# Side-chain replacements in a nanobody modelled against an S1 motif protein

A protein surface that mixes charged and aliphatic side chains poses a double problem: a binder must cover the nonpolar groups while compensating any polar group that it shields from water. The site considered here, made of strands and neighbouring loops, belonged to an S1 motif domain-containing protein from a marine sediment metagenome.

Target sequence: MNKIIWTEKELEEVMKDTMVREFPPLGHVTAATRSETEATEISLVKGTITNVIVYLPPGVRDLVWVSVSLNDSSLLRAVGGDNQYHSVLAADNIKNGDIVKVLVKNYDAEFSHTVGVRVDVKESA

Starting nanobody (VHH) sequence: QVQLQESGGGLVQAGGSLRLSCVASGRTEGLYTSVWFRQAPGKERKFVAAIRGDRISYAESVKGRFTISRDNAKNTVHLQMNSLKPEDTAVYYCHSTHKYTHKQYWGKGTQVTVSS

A model of the two together, with the target as the first chain:
């Protein structure tokens, strides 16, 4: 778990400055109450994944868990927390047509929750 | 809630051309990334071409021969396939992803057969 905690504004600025190259903006994934929500995006680039970033906003209270995978291989195992930022360095290769999948499990019976997700790619020549 | 329908497949001789179309209907607001995949019998589905905003990507095996384009007014994505080879024989699938919900939508596919 990354020990650095950013405010929502600081996270938005980091996400604006990232050099995400052709990877879809998973950005925000909303999971309904008592649900498992799967969000997928297709890579339009070939390169190396450098970072996987998940933001769990205030109010989710350990009821929301996020996993990120590339073609069914784990990039970030189920992470949770409240008002927490997870950033994991990676070195996985990615190519056009590869599938990045985000699974959001929301155990909250009363509220839907939205998490932030970003996958950074250094595009190869 | 979103339906994708491919058309334009068929039988063509090597060296010929076909133009595939994928029409999106239903709640199409927010569709963002559109992709063509193809799948030959007994093989894994493979990436062909994609368009997302102004960004276009092609598989190496089709670069220079295929052109993807989008007509936003008609919610239609096209794949112009020129200089077709027998190796291009496959079922071609249209795929779209919603920008905000990240839901995926698939068409039923259209058969392309290239004879030698």
């Amino acid at each position: 778990m990354n020990k650095i905690i950013w405010t929502e504004k600081e996270l938005e600025e980091v996400m604006k400055d990232t050099m995400v190259r052709e990877f879809p903006p998973l950005g925000h994934v909303t999971a309904a109450t008592r649900s498992e929500t799967e969000a997928t995006e297709i890579s339009l680039v070939k390169g190396t994944i450098t970072n996987v970033i998940v933001y769990l906003p205030p109010g989710v209270r350990d009821l929301v868990w996020v996993s990120v995978s590339l073609n069914d291989s784990s990039l970030l195992r189920a992470v949770g927390g409240d008002n927490q930022y997870h950033s994991v360095l990676a070195a996985d290769n990615i190519k056009n047509g590869d599938i990045v999948k985000v699974l959001v499990k929301n155990y909250d019976a009363e509220f839907s929750h939205t998490v932030g997700v970003r996958v950074d790619v250094k595009e190869s020549a | 809630q979103v339906q994708l329908q491919e058309s334009g497949g068929g039988l063509v001789q090597a060296g010929g051309s076909l133009r595939l179309s994928c029409v999106a209907s239903g709640r199409t607001e927010g569709l963002y990334t559109s992709v063509w995949f193809r799948q030959a019998p007994g093989k894994e589905r493979k990436f062909v071409a994609a368009i997302r905003g102004d960004r276009i990507s092609y598989a190496e095996s089709v670069k220079g021969r295929f052109t993807i384009s989008r007509d936003n007014a008609k919610n239609t994505v096209h794949l112009q396939m020129n200089s077709l080879k027998p190796e291009d024989t496959a079922v071609y699938y249209c795929h779209s992803t919603h920008k905000y919900t990240h839901k995926q939508y698939w068409g039923k596919g259209t058969q392309v057969t290239v004879s030698s």

All structures and binding outcomes were computed, and none was tested by experiment. Residues were numbered sequentially along each chain, without an antibody numbering scheme. Each mutant was made from and compared with the incumbent, the best design up to that point. The first incumbent was the starting nanobody, which could not be placed reliably on the target.

## R55K

The CDR2 replacement R55K left predicted binding about the same and was not kept. The new lysine only grazed target E22 and L44. It retained the positive charge and flexibility of arginine, which may explain the lack of effect.

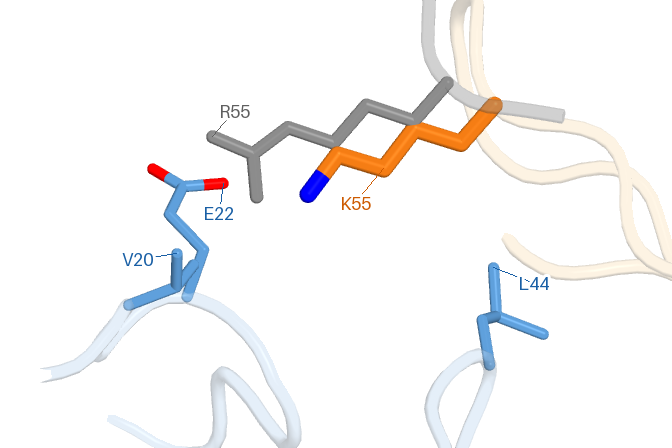
R55K is shown with target V20, E22 and L44, with the old side chain in gray, the new one in orange and target residues in blue. These views use one predicted model apiece and draw its polar contacts as dashes; only those that persist from model to model count as bonds in the text.

## H95E

H95E, at the base of CDR3, underperformed the starting design in silico. It exchanged a largely neutral ring for a carboxylate, which is costly to bury. Neither design had a dependable binding geometry, however, so no contact could be blamed.

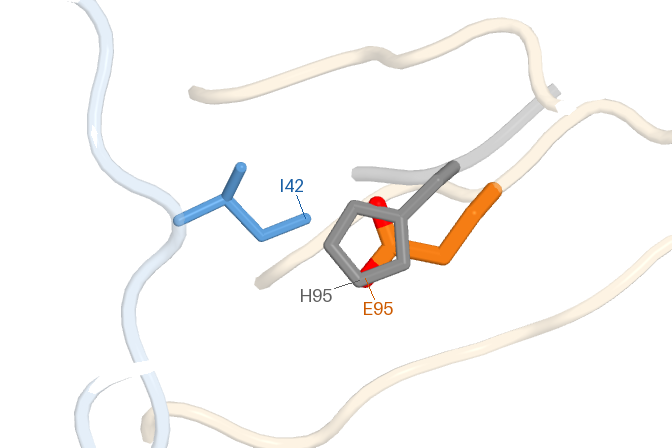
H95E is shown with target I42.

## Y32L

Predicted affinity decreased with Y32L in CDR1. Leucine preserved hydrophobic character but gave up the aromatic ring and hydroxyl. The placement of the nanobody remained uncertain, leaving the loss unexplained.

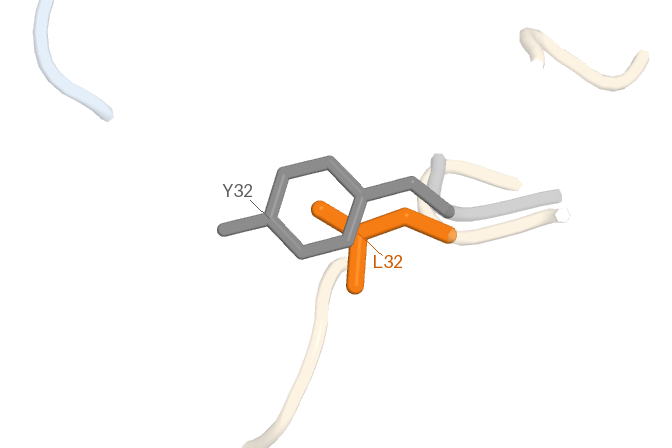
Y32L is shown with the old binder laid onto the new pose and no target residue close enough to draw.

## R52F

R52F in CDR2 was predicted to impair binding. A charged hydrogen-bond donor became a nonpolar ring, possibly removing a useful polar group, although the model was too uncertain to identify a partner.

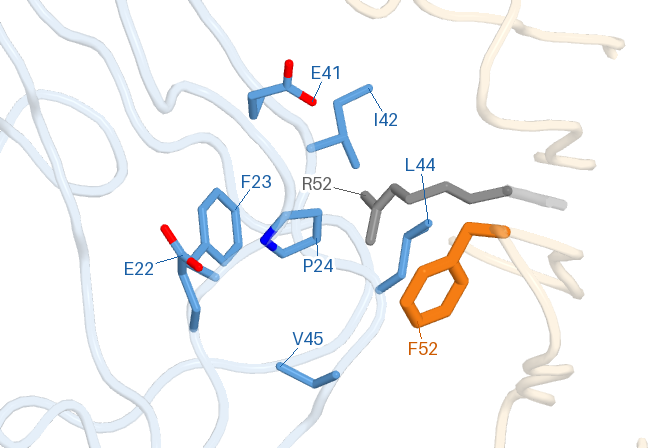
R52F is shown with target residues including P24, E41, I42 and L44.

## S57F/T97Y/Q104H

The mutant S57F/T97Y/Q104H performed about as well as the incumbent in silico and was set aside. It put rings at one CDR2 and two CDR3 positions, but the added bulk produced no well-defined complex. Opposing effects of individual replacements could not be excluded.

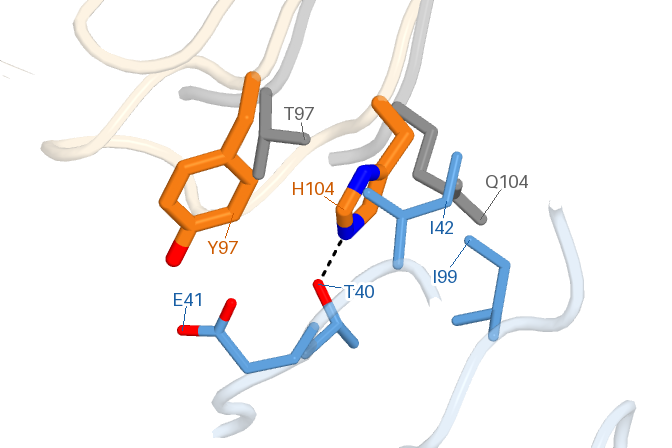
Q104H and T97Y are shown with target T40, E41, I42 and I99, with the old binder laid onto the new pose.

## R52M

With R52M, predicted binding was weaker, and the starting design remained the incumbent. Methionine kept a flexible chain but lacked the guanidinium group. The pose was again unresolved, but the losses with both methionine and phenylalanine suggested that nonpolar bulk could not substitute for this CDR2 arginine.

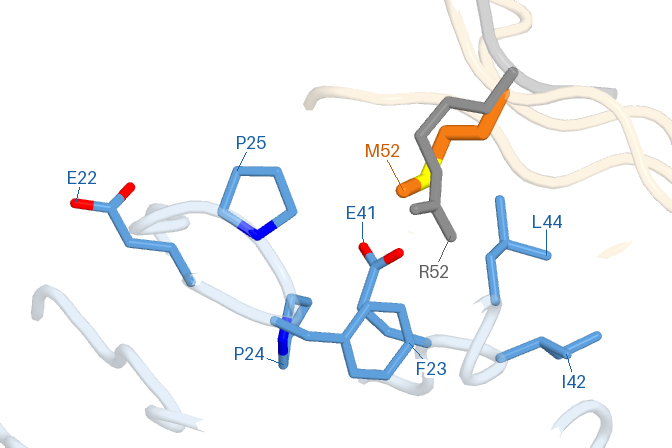
R52M is shown with target residues including P24, P25, E41, I42 and L44.

## G53D/R55E/Q104P

G53D/R55E/Q104P outperformed the starting design in silico and became the incumbent. The nanobody now adopted a credible pose. In CDR2, E55 lay against target L44, while D53 made no persistent contact. In CDR3, P104 rested on target T40.

The two acidic replacements made CDR2 more negative, and both the loss of glycine and the introduction of proline would be expected to restrict the backbone. Either charge or conformation could have helped, and no single replacement could be credited.

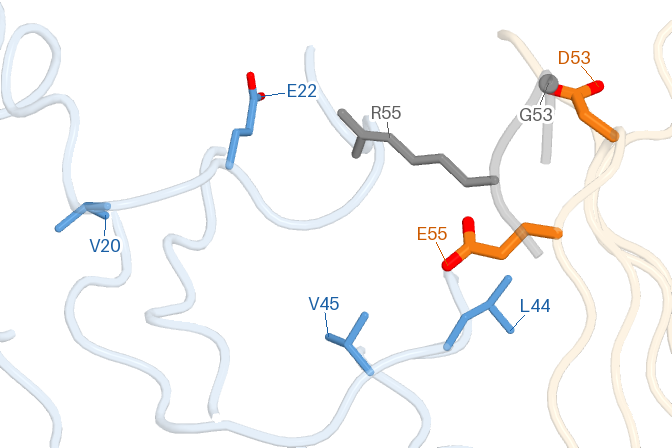
R55E and G53D are shown with target V20, E22, L44 and V45.

## K103H

K103H in CDR3 had little effect on predicted affinity and was not retained. Lysine and histidine each made only glancing contact with target E38, suggesting that the lysine's charge contributed little at this peripheral position.

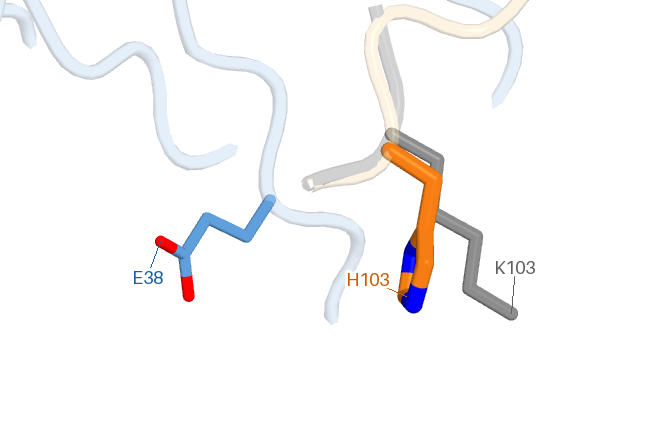
K103H is shown with target E38.

## H98R

The CDR3 replacement H98R was predicted to improve binding and was carried forward. Histidine had brushed target E41, whereas arginine had no lasting contact with the target. Elsewhere, binder T97 gained packing against target E41, and binder H102 lost a hydrogen bond to the backbone of target L26. Since arginine formed no salt bridge across the interface, the benefit may have come from an adjustment of the loop.

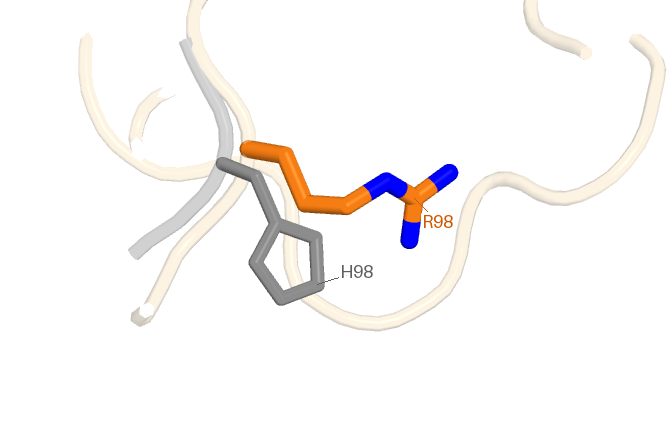
H98R is shown with no target residue close enough to draw.

## S57N/T97E/H102T

Predicted binding was far weaker for S57N/T97E/H102T, which was discarded. In the incumbent, S57 of CDR2 touched target L44 and hydrogen-bonded to target N96. In CDR3, T97 and H102 both packed against and hydrogen-bonded to target E41. H102 also contacted target P25, L26 and A39, hydrogen-bonded to the P25 backbone, and paired its own backbone with that of target T40.

The mutant could no longer be positioned reliably. Glutamate at binder position 97 may have repelled target E41, and threonine was probably too short to reproduce the histidine's contacts, but these effects were not separated from each other or from S57N.

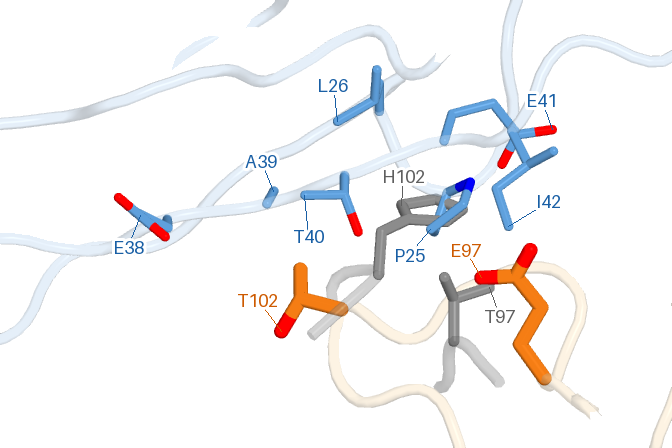
H102T and T97E are shown with target residues including P25, L26, A39, T40 and E41.

## E29P

E29P in CDR1 was superior by the score and became the new incumbent. Neither residue engaged the target consistently, so contacts did not explain the gain. Proline may have stiffened the loop, or removal of the negative charge may have helped.

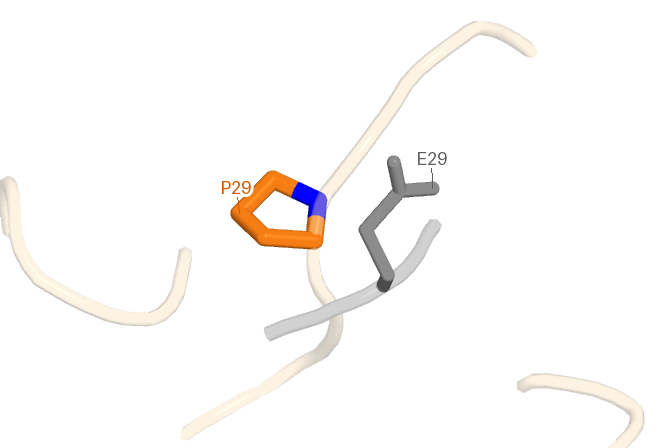
E29P is shown with no target residue near enough to be included.

## Y32F/S57R/H102F

Y32F/S57R/H102F, spanning all three CDRs, greatly underperformed in silico. Binder F32 kept the tyrosine's contact with target E41 and added one with P25. Binder R57 contacted target L44 and N96, but traded the serine's hydrogen bond to N96 for one to the L44 backbone and brought a positive charge near target R21.

Binder F102 kept the contact with target L26 and the backbone pairing with T40, but lost packing against A39 and E41 and the hydrogen bonds to P25 and E41, which a phenyl ring cannot make. Binder R52 also lost its hydrogen bond to the target I42 backbone. Lost polar contacts and charge repulsion were both plausible causes, and the replacements were rejected together.

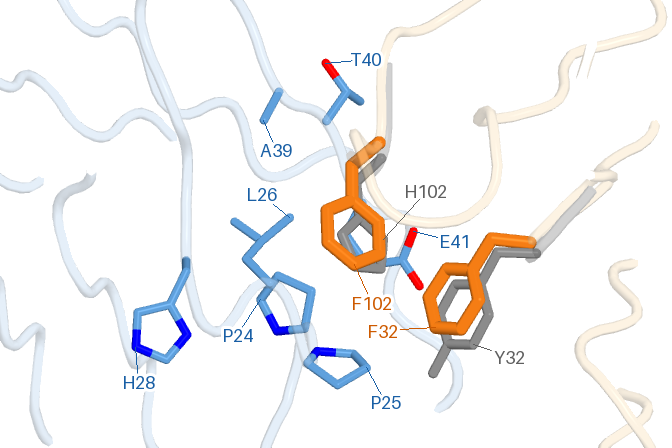
H102F and Y32F are shown with target residues including P25, L26, A39, T40 and E41.

## R52Y

Predicted affinity decreased sharply with R52Y. In the incumbent, this CDR2 arginine formed a salt bridge with target E41, hydrogen-bonded to the I42 backbone and lay against P24 and L44. With tyrosine, no reliable complex emerged. Phenylalanine, methionine and tyrosine had thus all fared worse, consistent with a need for arginine's combination of reach, charge and hydrogen-bond donors.

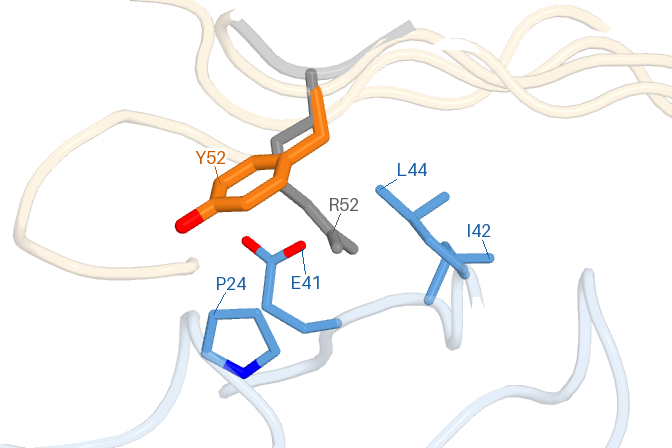
R52Y is shown with target P24, E41, I42 and L44.

## T97N

T97N in CDR3 was comparable to the incumbent by the score, so threonine stayed. Asparagine preserved the hydrogen bond to target E41 and added one to the T40 backbone, but lost the packing against E41. Binder H102 likewise gained a hydrogen bond to that backbone and ceased to pack against E41. The gains and losses appeared to cancel.

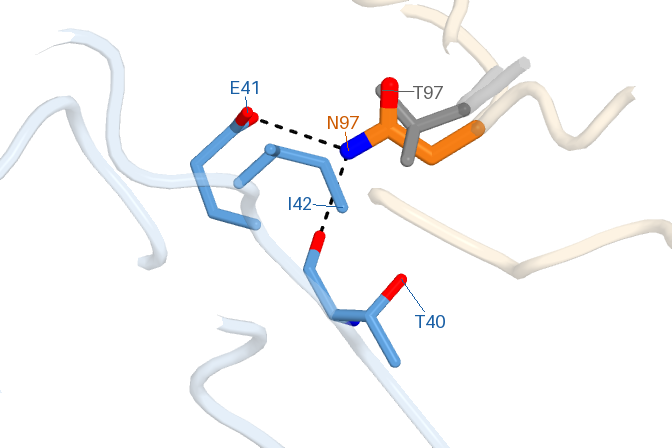
T97N is shown with target T40, E41 and I42.

## V35T

With V35T at the end of CDR1, predicted affinity increased, and the replacement was kept. Threonine, like the similarly shaped valine, sat against target I42, while binder W106 lost its contact with target I99. These contacts did not account for the gain, although a hydroxyl might have suited the local environment better than a methyl group.

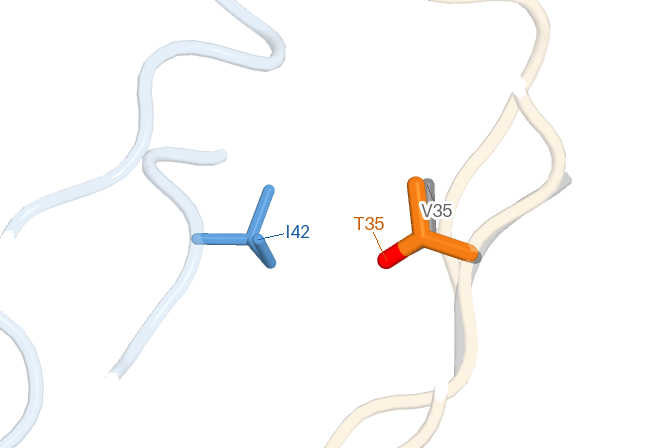
V35T is shown with target I42.

## H95F

H95F was inferior to the incumbent by the score. Both rings contacted target I42 from the base of CDR3, but the surrounding packing changed: framework residue F37 now reached I42, and binder T35 no longer did. The larger ring may have disturbed the fit around this isoleucine.

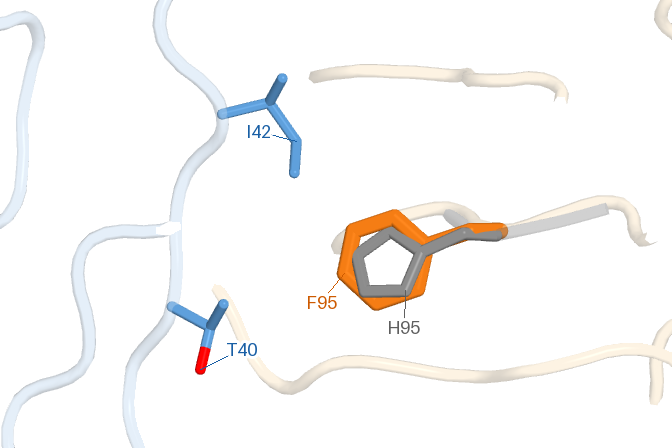
H95F is shown with target T40 and I42.

## H95M

Predicted binding was essentially unchanged by H95M, and histidine was retained. Methionine took over the contact with target I42 without other changes. Together with the glutamate and phenylalanine results, this suggested that the position accepted a neutral side chain that was either compact or flexible.

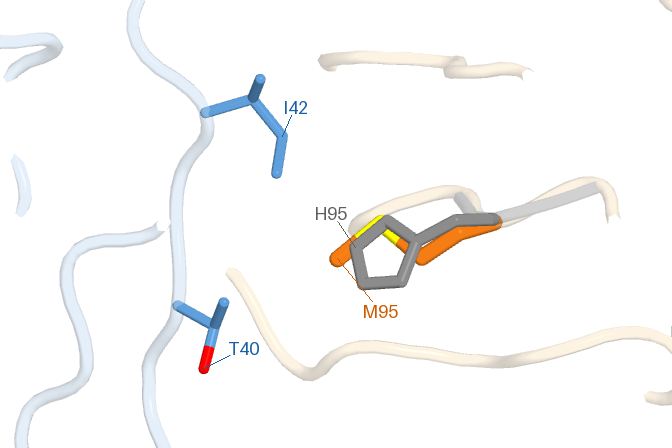
H95M is shown with target T40 and I42.

## T97R

T97R in CDR3 was predicted to impair binding severely and was not adopted. Where threonine had hydrogen-bonded to target E41, arginine formed a salt bridge, maintained packing and added a hydrogen bond to the target T40 backbone. However, binder Y32 lost contact with E41, and binder H102 lost its hydrogen bonds to E41 and the target P25 backbone. Unlike the smaller asparagine, arginine probably crowded the existing network, at a cost that its salt bridge could not repay.

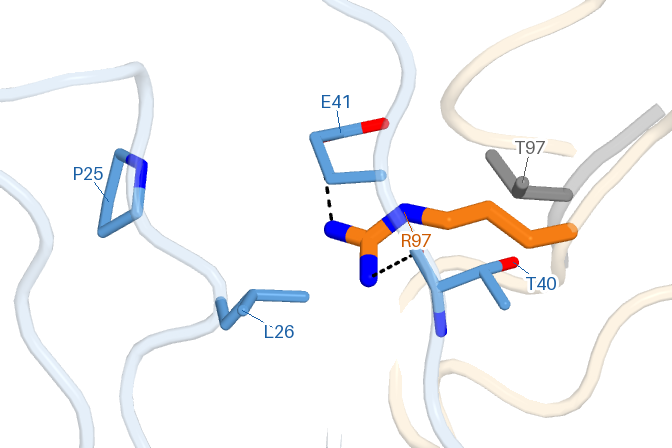
T97R is shown with target P25, L26, T40 and E41.

## The resulting design

The best design was the incumbent established by V35T. It carried E29P/V35T/G53D/R55E/H98R/Q104P, had a confidently modelled interface and far outperformed the starting nanobody in silico.

Final sequence: QVQLQESGGGLVQAGGSLRLSCVASGRTPGLYTSTWFRQAPGKERKFVAAIRDDEISYAESVKGRFTISRDNAKNTVHLQMNSLKPEDTAVYYCHSTRKYTHKPYWGKGTQVTVSS

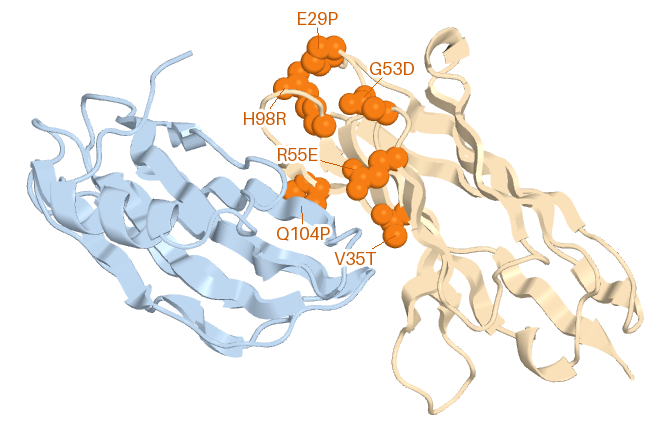
The whole final complex is shown with the target in pale blue, the binder in pale orange and side chains that differ from the start as orange spheres.

## What the predictions favored

The modelled interface centred on two adjacent target strand residues, E41 and I42. Target E41 received a salt bridge from binder R52, hydrogen bonds from binder T33, T97 and H102, and packing from binder Y32. The predictions favored arginine at 52, a small neutral polar residue at 97 and tyrosine over leucine at 32. Histidine at 102 linked this strand to the target loop containing P25 and L26, although it was only ever replaced alongside other residues.

Target I42 was covered by binder T33, T35 and H95. Threonine was preferred to valine at 35, and histidine or methionine suited 95. Around this core, binder E55 formed a salt bridge with target R21 and joined binder S57 against target L44, with the serine also hydrogen-bonding to target N96. Binder P104 met target E38 and T40, framework F37 met target I99, and framework F47 met target N96 and G97. Away from direct contact, proline at 29 and arginine at 98 were favored, possibly for their effects on loop shape.

The predictions argued against uncharged substitutes for binder R52, glutamate or phenylalanine at 95, and arginine at 97. Combined replacements gave more tentative warnings against an acid near target E41, a base near target R21 and removal of binder H102. Overall, they favored an intact polar network around the target's central glutamate and moderately sized side chains around the neighbouring isoleucine.